# Designing a minibinder for a lipid transfer protein

The target is the phosphatidylglycerol/phosphatidylinositol transfer protein of Conidiobolus coronatus.

Target sequence: MQLLAFLPLIATALAQSCSPVFQDKVFNCGTPSDLLQVSSVNLAPETPKRGDTIVLTVNGQLSADITAGSVIYSAEYKGQVVKQVTKDLCESGKCPFKAGPNTLTKEFAIPAAIPAGDYVINIITKTADGAAISHLRGNVNLQ

Starting binder sequence: DEDELEEGLRAAYRFFRRRGDEENAEIFARILRRWRRRRRRGRLSREALEEFRAYYQIYLYFKREA

In silico complex, binder last:
Amino acid sequence: MQLLAFLPLIATALAQSCSPVFQDKVFNCGTPSDLLQVSSVNLAPETPKRGDTIVLTVNGQLSADITAGSVIYSAEYKGQVVKQVTKDLCESGKCPFKAGPNTLTKEFAIPAAIPAGDYVINIITKTADGAAISHLRGNVNLQ
Amino acid sequence: DEDELEEGLRAAYRFFRRRGDEENAEIFARILRRWRRRRRRGRLSREALEEFRAYYQIYLYFKREA
């Protein structure tokens, strides 16, 4: 019985798990405490190329009204963050986002001249008070 | 040319620093530190050079969009 007491403490360094929400390309890295519980994601085109515009559509259940917040976009290339941009969540008068079912659409233009390869895109959304709304991660191979 | 690439990475850092873009300045400060560490230790393989050249090319695109 005393040998079982040594095992419970090794789980404290678990990596944040991300669950696929669109094939092997988009992952939900959020937690159950996120204000937006993502139910589905669509990415078009599914295999984007340099010079394409990607359309990301996110469906989910929002547990509270959102009146202010920010979106943090980051891009990684070869494991190195190479760009980060913070945008107002309410740009173009989108707020408030009402509690209940929500569909969110965002377009991303891919530069034709960007180096080819594997990119990781993180999209992290927070309220003005810093509460987590959502965290999506995209794995994109650009040729 | 290693000297040209180092100057390019320094220019990227200074570009964001002068604009008050602290997040992207920090990003390129980290890239420049990684570059200098490898250069100082003689660890700039062909693959490493291509990697750091790609970081500079990515900066050039985002500079154009700024």

All structures and binding outcomes here are computational estimates, and none has been measured.

## N24->V + F62->H

Binder N24 and F62 both rest against target K83, and N24 hydrogen-bonds to the target's Q84 backbone. What happens with valine and histidine instead?

Predicted binding is much weaker, and the complex cannot be modelled reliably. Valine has no side-chain group for that bond and histidine is more polar than phenylalanine, so either could be responsible.

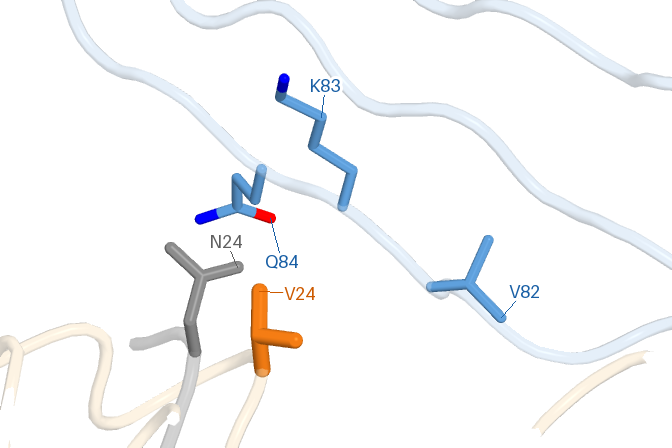
N24->V near target V82, K83 and Q84, with the old side chain gray, the new one orange and target residues blue. These views use one predicted model apiece and draw its polar contacts as dashes; the text goes by what most predictions agree on, which may be fewer bonds.

## I27->L + F28->M

Binder I27 lies along the target strand from V81 to Q84, while F28 grazes V82. Does reshaping these hydrophobic side chains help?

The candidate greatly underperforms in silico. L27 loses target V82, and M28 makes no lasting contact, which suggests a poorer fit to the strand.

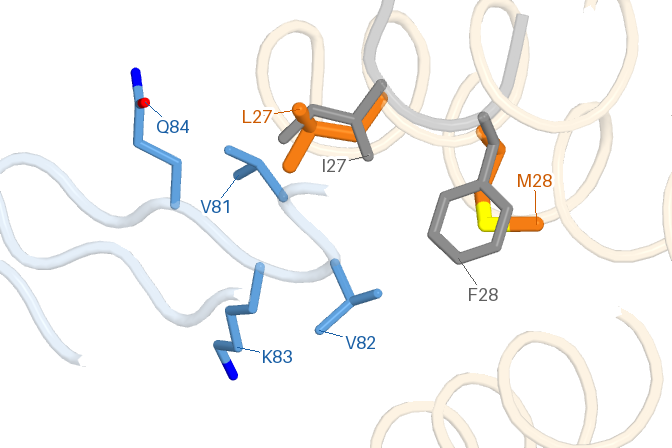
I27->L + F28->M beside target V81, V82, K83 and Q84.

## F16->Y + E23->D

Binder F16 has no regular target partner, and E23 only brushes target Q84. Can substitutions this peripheral matter?

Predicted binding is stronger, and this candidate becomes the parent sequence. Y16 just reaches target K83, and D23 settles against Q84. The shorter acid may suit that polar neighbor, though the two effects cannot be separated.

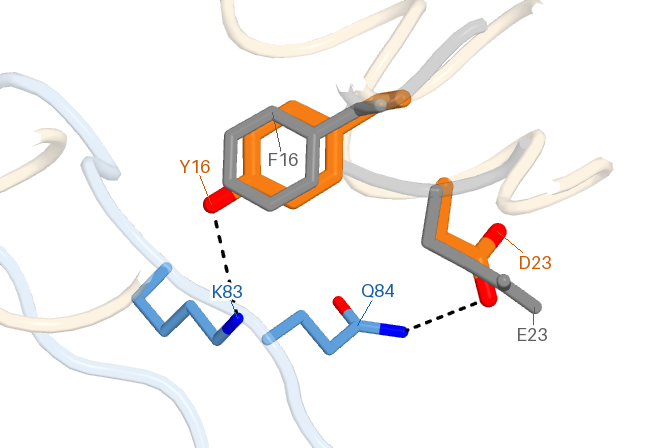
E23->D + F16->Y near target K83 and Q84.

## I31->L + E51->A

Binder I31 leans on target Q80, and E51 on target K78. How do leucine and alanine compare?

The pair is expected to reduce affinity. Both contacts persist, while binder Y55 adds contact with target K78, including a hydrogen bond to its backbone, and binder Y61 reaches target I114. These contacts do not explain the decline.

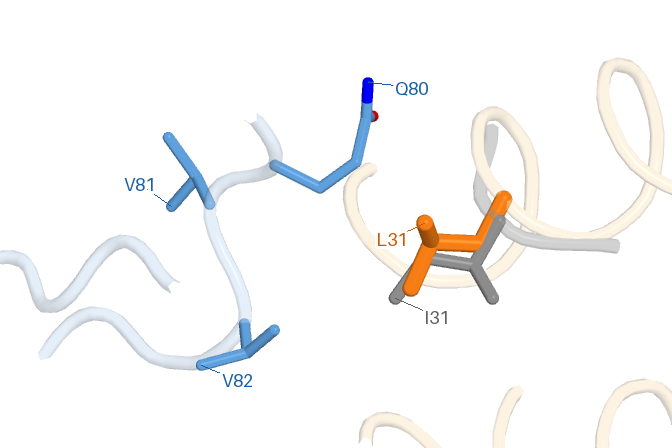
I31->L beside target Q80, V81 and V82.

## Q57->R + F62->L

Binder Q57 touches target P115, and F62 touches target K83. What do a longer, charged side chain and a smaller hydrophobic one bring?

This candidate outperforms the parent sequence in silico and replaces it. R57 keeps P115 and hydrogen-bonds to the target's A113 backbone. L62 contacts target K83, P111 and I114, with its own backbone bonded to K83.

Binder Y61 gains target A113, and the backbones of binder E65 and A66 bond to target K83 and K87 respectively, although N24 leaves K83. Leucine may nestle between strand and loop better than a flat ring, but neither substitution is tested alone.

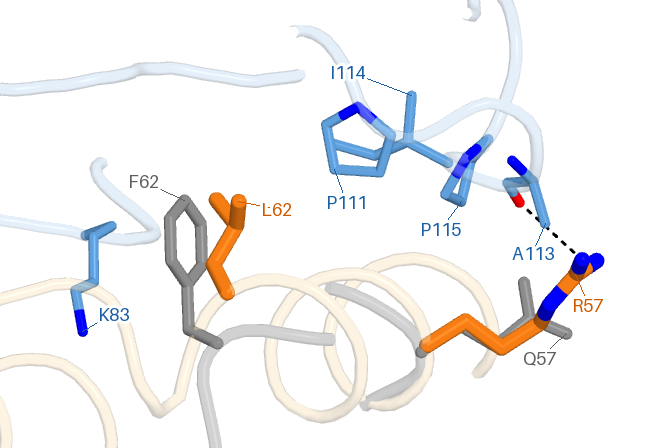
F62->L + Q57->R with target K83, P111, A113, I114 and P115.

## R34->T + L62->A

Binder R34 hydrogen-bonds to target Q80, while L62 spans target K83, P111 and I114. Can smaller residues serve?

Predicted binding is far weaker. The binder adopts another pose, with T34 off the target and A62 against target Y77. Alanine is probably too small to fill leucine's place, and the lost Q80 bond may contribute.

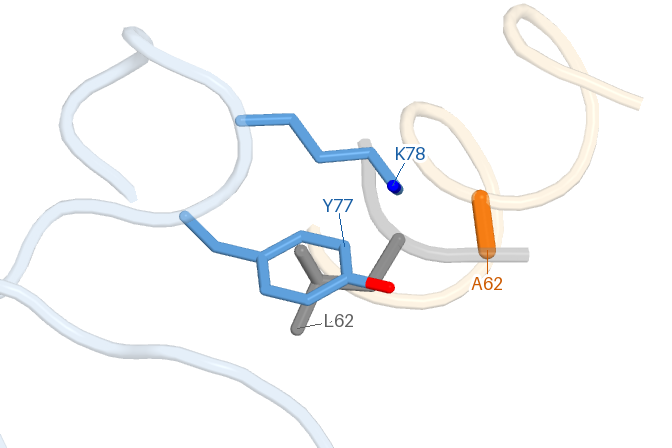
L62->A near target Y77 and K78, with the old binder laid onto the new pose.

## N24->P + L62->Y

Binder N24 bonds to the target's Q84 backbone, and L62 sits among target K83, P111 and I114. How do proline and tyrosine fare?

They are expected to reduce affinity sharply. P24 disengages, and Y62 retains only K83. Binder I58 loses target Y119, the bonds from binder E65 and A66 vanish, and binder R57 nears the like-charged target R50. Proline may distort the second helix, and tyrosine may be too bulky.

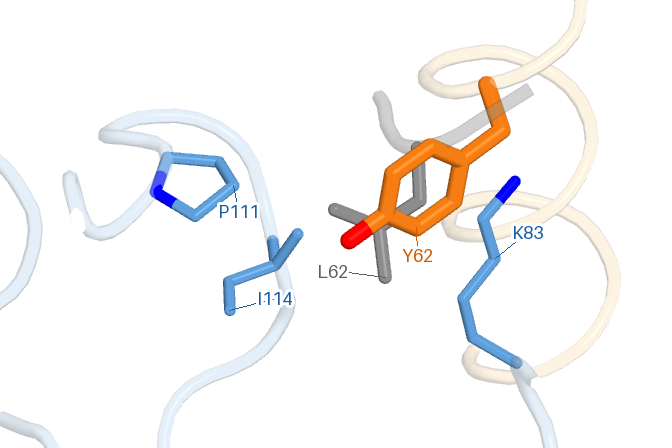
L62->Y with target K83, P111 and I114.

## D23->Q + E51->V

Binder D23 touches and hydrogen-bonds to target Q84, while E51 meets target K78. Does removing both negative charges matter?

Predicted binding is essentially unchanged, so the parent sequence stays. Q23 bonds to target T86 instead, V51 still meets K78, and binder Y55 gains contact with K78 and a bond to its backbone. Neither charge appears essential.

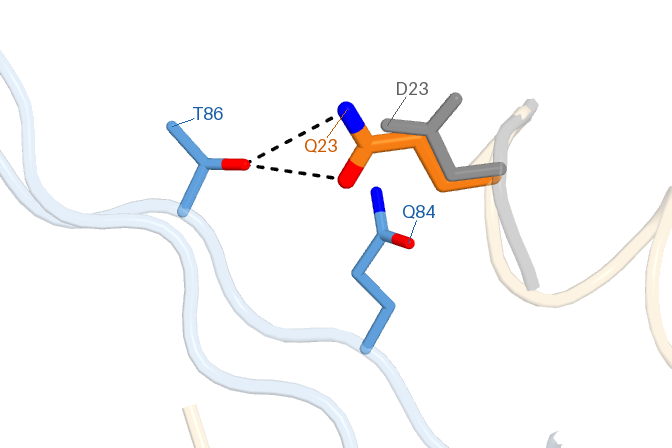
D23->Q near target Q84 and T86.

## I58->F + K63->A

Binder I58 sits among target Y77, V82, P115 and Y119, whereas K63 skims target K83. What follows from enlarging one and trimming the other?

The candidate underperforms by a wide margin in silico. F58 adds target I114 and A63 still skims K83, but binder Y55 loses target Y77, and R57 loses target A113 and P115. The ring plausibly pushes its neighbors on the third helix away.

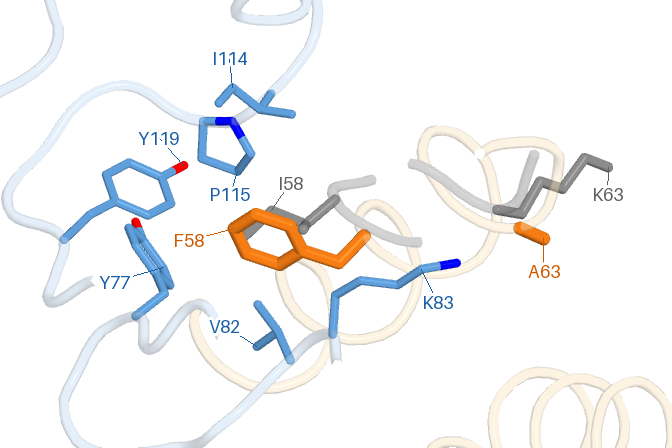
I58->F + K63->A with target Y77, V82, K83, I114, P115 and Y119.

## I27->H + A66->E

Binder I27 covers target V81, V82 and K83, and the backbone of A66 bonds to target K87. What do polar replacements do?

Predicted binding holds level, and neither is kept. H27 retains V81 and hydrogen-bonds to target Q84, while E66 preserves the backbone bond. Binder N24 gains contact with target K83 and Q84, and binder R30 bonds to target Q80. Polar contacts may offset the lost packing.

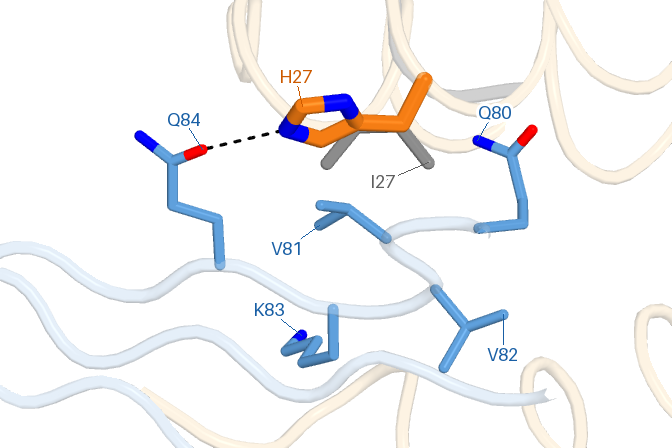
I27->H along the target strand from Q80 to Q84.

## R34->K + R57->K

Binder R34 bonds to target Q80, and R57 bonds to the target's A113 backbone while touching P115. Can lysine stand in for both?

The candidate performs comparably in silico and is not adopted. K34 maintains the Q80 bond, while K57 keeps only P115, so the A113 bond seems dispensable.

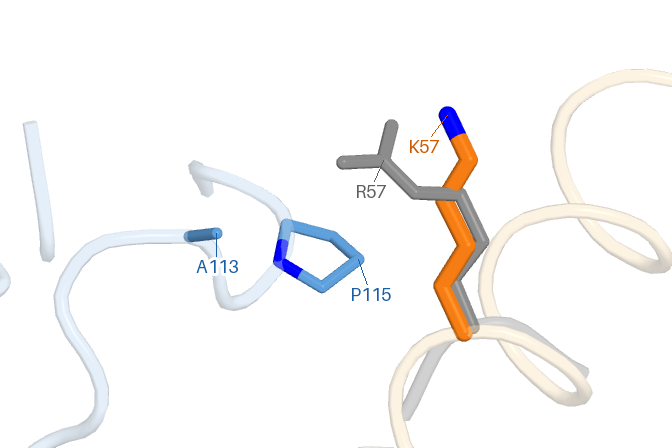
R57->K beside target A113 and P115.

## E51->D + Y55->M

Binder E51 meets target K78, and Y55 rests on target Y77, Q80 and V82. How do a shorter acid and a flexible hydrophobic chain perform?

Expected affinity hardly moves, leaving the parent sequence in place. D51 forms a salt bridge with K78, but M55 loses Y77. Binder R57 also loses its bond to target A113, and L62 leaves target P111. The gain and losses may cancel.

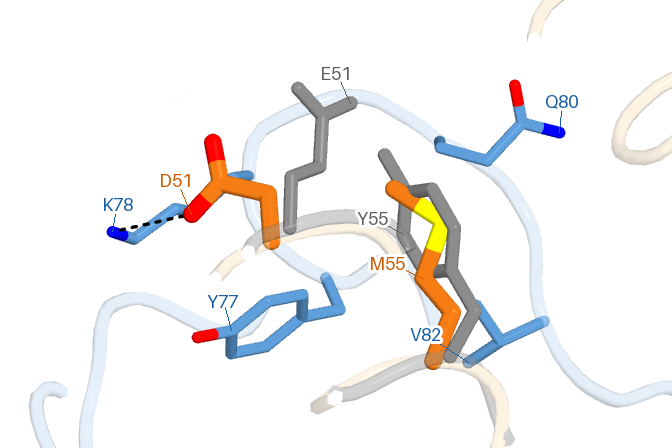
Y55->M + E51->D with target Y77, K78, Q80 and V82.

## Y55->F + L62->R

Binder Y55 contacts target Y77, Q80 and V82, and L62 contacts target K83, P111 and I114. What if one loses its hydroxyl and the other gains a charge?

Predicted binding is much weaker, with no trustworthy arrangement of the complex. Since methionine is tolerated at 55, the likelier cause is arginine beside a lysine and a hydrophobic patch.

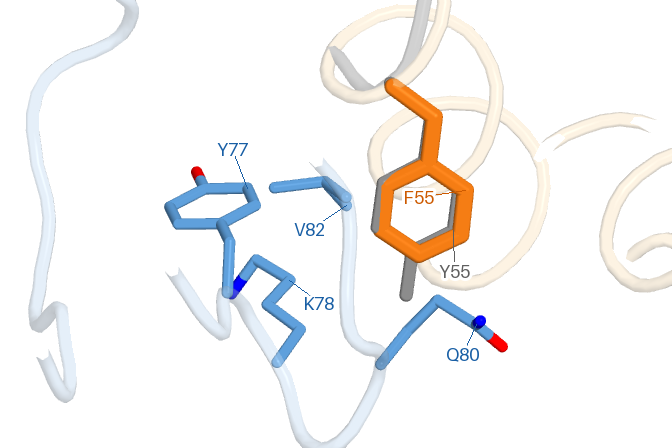
Y55->F near target Y77, K78, Q80 and V82.

## N24->R + I27->V

Binder N24 bonds to the target's Q84 backbone, and I27 lies over target V81 to K83. Do arginine and valine suit this strand?

A large drop in affinity is expected, and the binder's placement becomes uncertain. Arginine may be too long for the backbone bond and repelled by K83, while valine offers less packing surface.

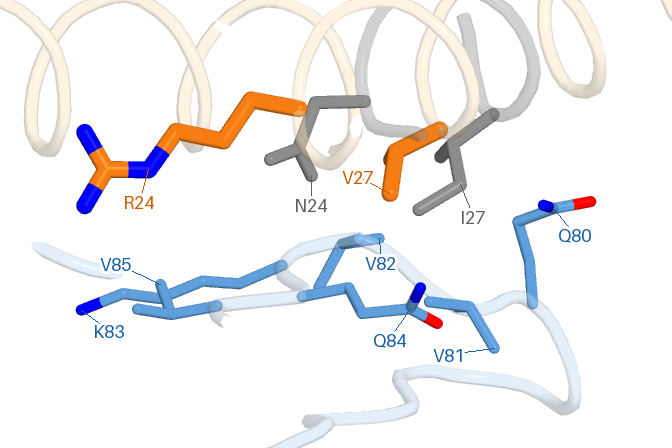
I27->V + N24->R along the target strand from Q80 to V85.

## I27->F + R34->H

Binder I27 contacts target V81 to K83, and R34 bonds to target Q80. What happens with a ring at each position?

The candidate heavily underperforms in silico and yields no dependable pose. Phenylalanine may crowd the strand, or histidine may fall short of Q80.

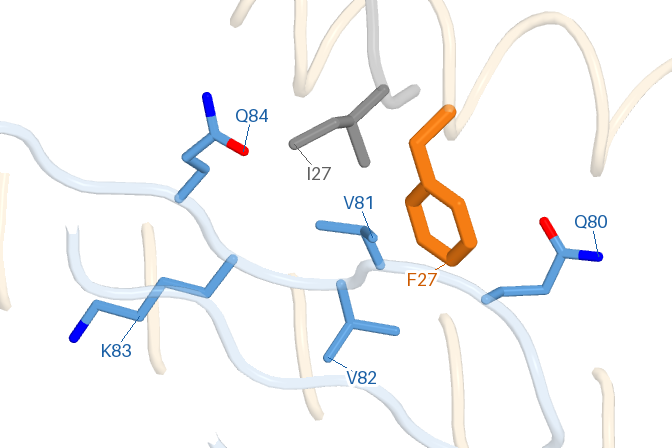
I27->F beside the target strand from Q80 to Q84.

## R34->N + E65->I

Binder R34 bonds to target Q80, and the backbone of E65 bonds to target K83. How much do these charged side chains contribute?

Predicted binding is about the same, and the parent sequence stands. N34 only brushes Q80, suggesting that this bond is optional. I65 keeps its bond, which needs no particular side chain. Binder I58 gains target I114, while R57 loses its bond to target A113.

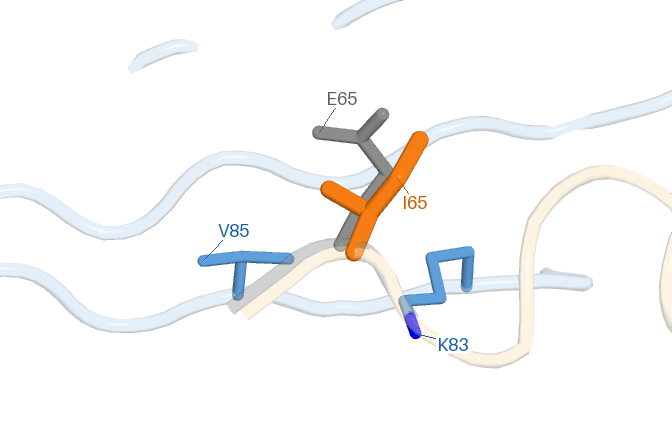
E65->I near target K83 and V85.

## I58->R + E65->A

Binder I58 nestles among target Y77, V82, P115 and Y119, and E65 bonds through its backbone to target K83. How do arginine and alanine fit?

Predicted binding is far weaker, and no credible pose emerges. Because position 65 tolerates isoleucine, the probable cause is forcing arginine's charge into the hydrophobic site around 58.

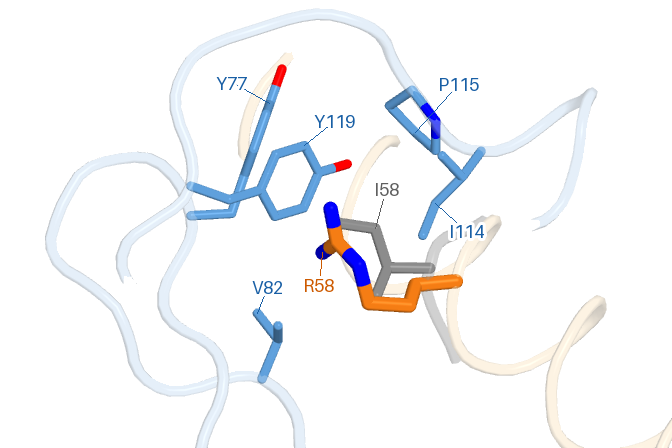
I58->R with target Y77, V82, I114, P115 and Y119, the variant laid onto the earlier design's pose.

## What this target wants from a binder

The best design carries F16->Y + E23->D + Q57->R + F62->L. Its predicted binding is much stronger than the starting binder's, and its interface is modelled with confidence.

Final binder sequence: DEDELEEGLRAAYRFYRRRGDEDNAEIFARILRRWRRRRRRGRLSREALEEFRAYYRIYLYLKREA

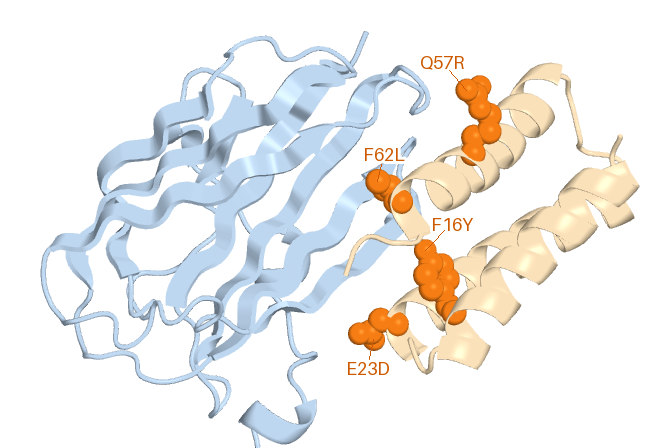
The final complex, with the target pale blue, the binder pale orange and side chains that differ from the start as orange spheres.

Every candidate pairs substitutions, so preferences at single positions are inferences. The predictions favor medium-sized aliphatic residues on the binder's third helix: I58 against target Y77, V82, P115 and Y119, and L62 against target K83, P111 and I114. Binder A54, Y55 and Y61 extend this largely hydrophobic surface.

On the second helix, they favor N24 for its bond to the target's Q84 backbone, and I27 along the strand, with histidine a workable alternative. Isoleucine is the safer choice at 31, beside target Q80. Binder positions 23, 34, 51, 57, 65 and 66 allow some variation, the last two bonding through their backbones.

The predictions argue against arginine or phenylalanine at 58, and against alanine, histidine, tyrosine or arginine at 62. They also disfavor valine, proline or arginine at 24, and leucine, valine or phenylalanine at 27, so even a similar hydrophobic residue may be a poor substitute.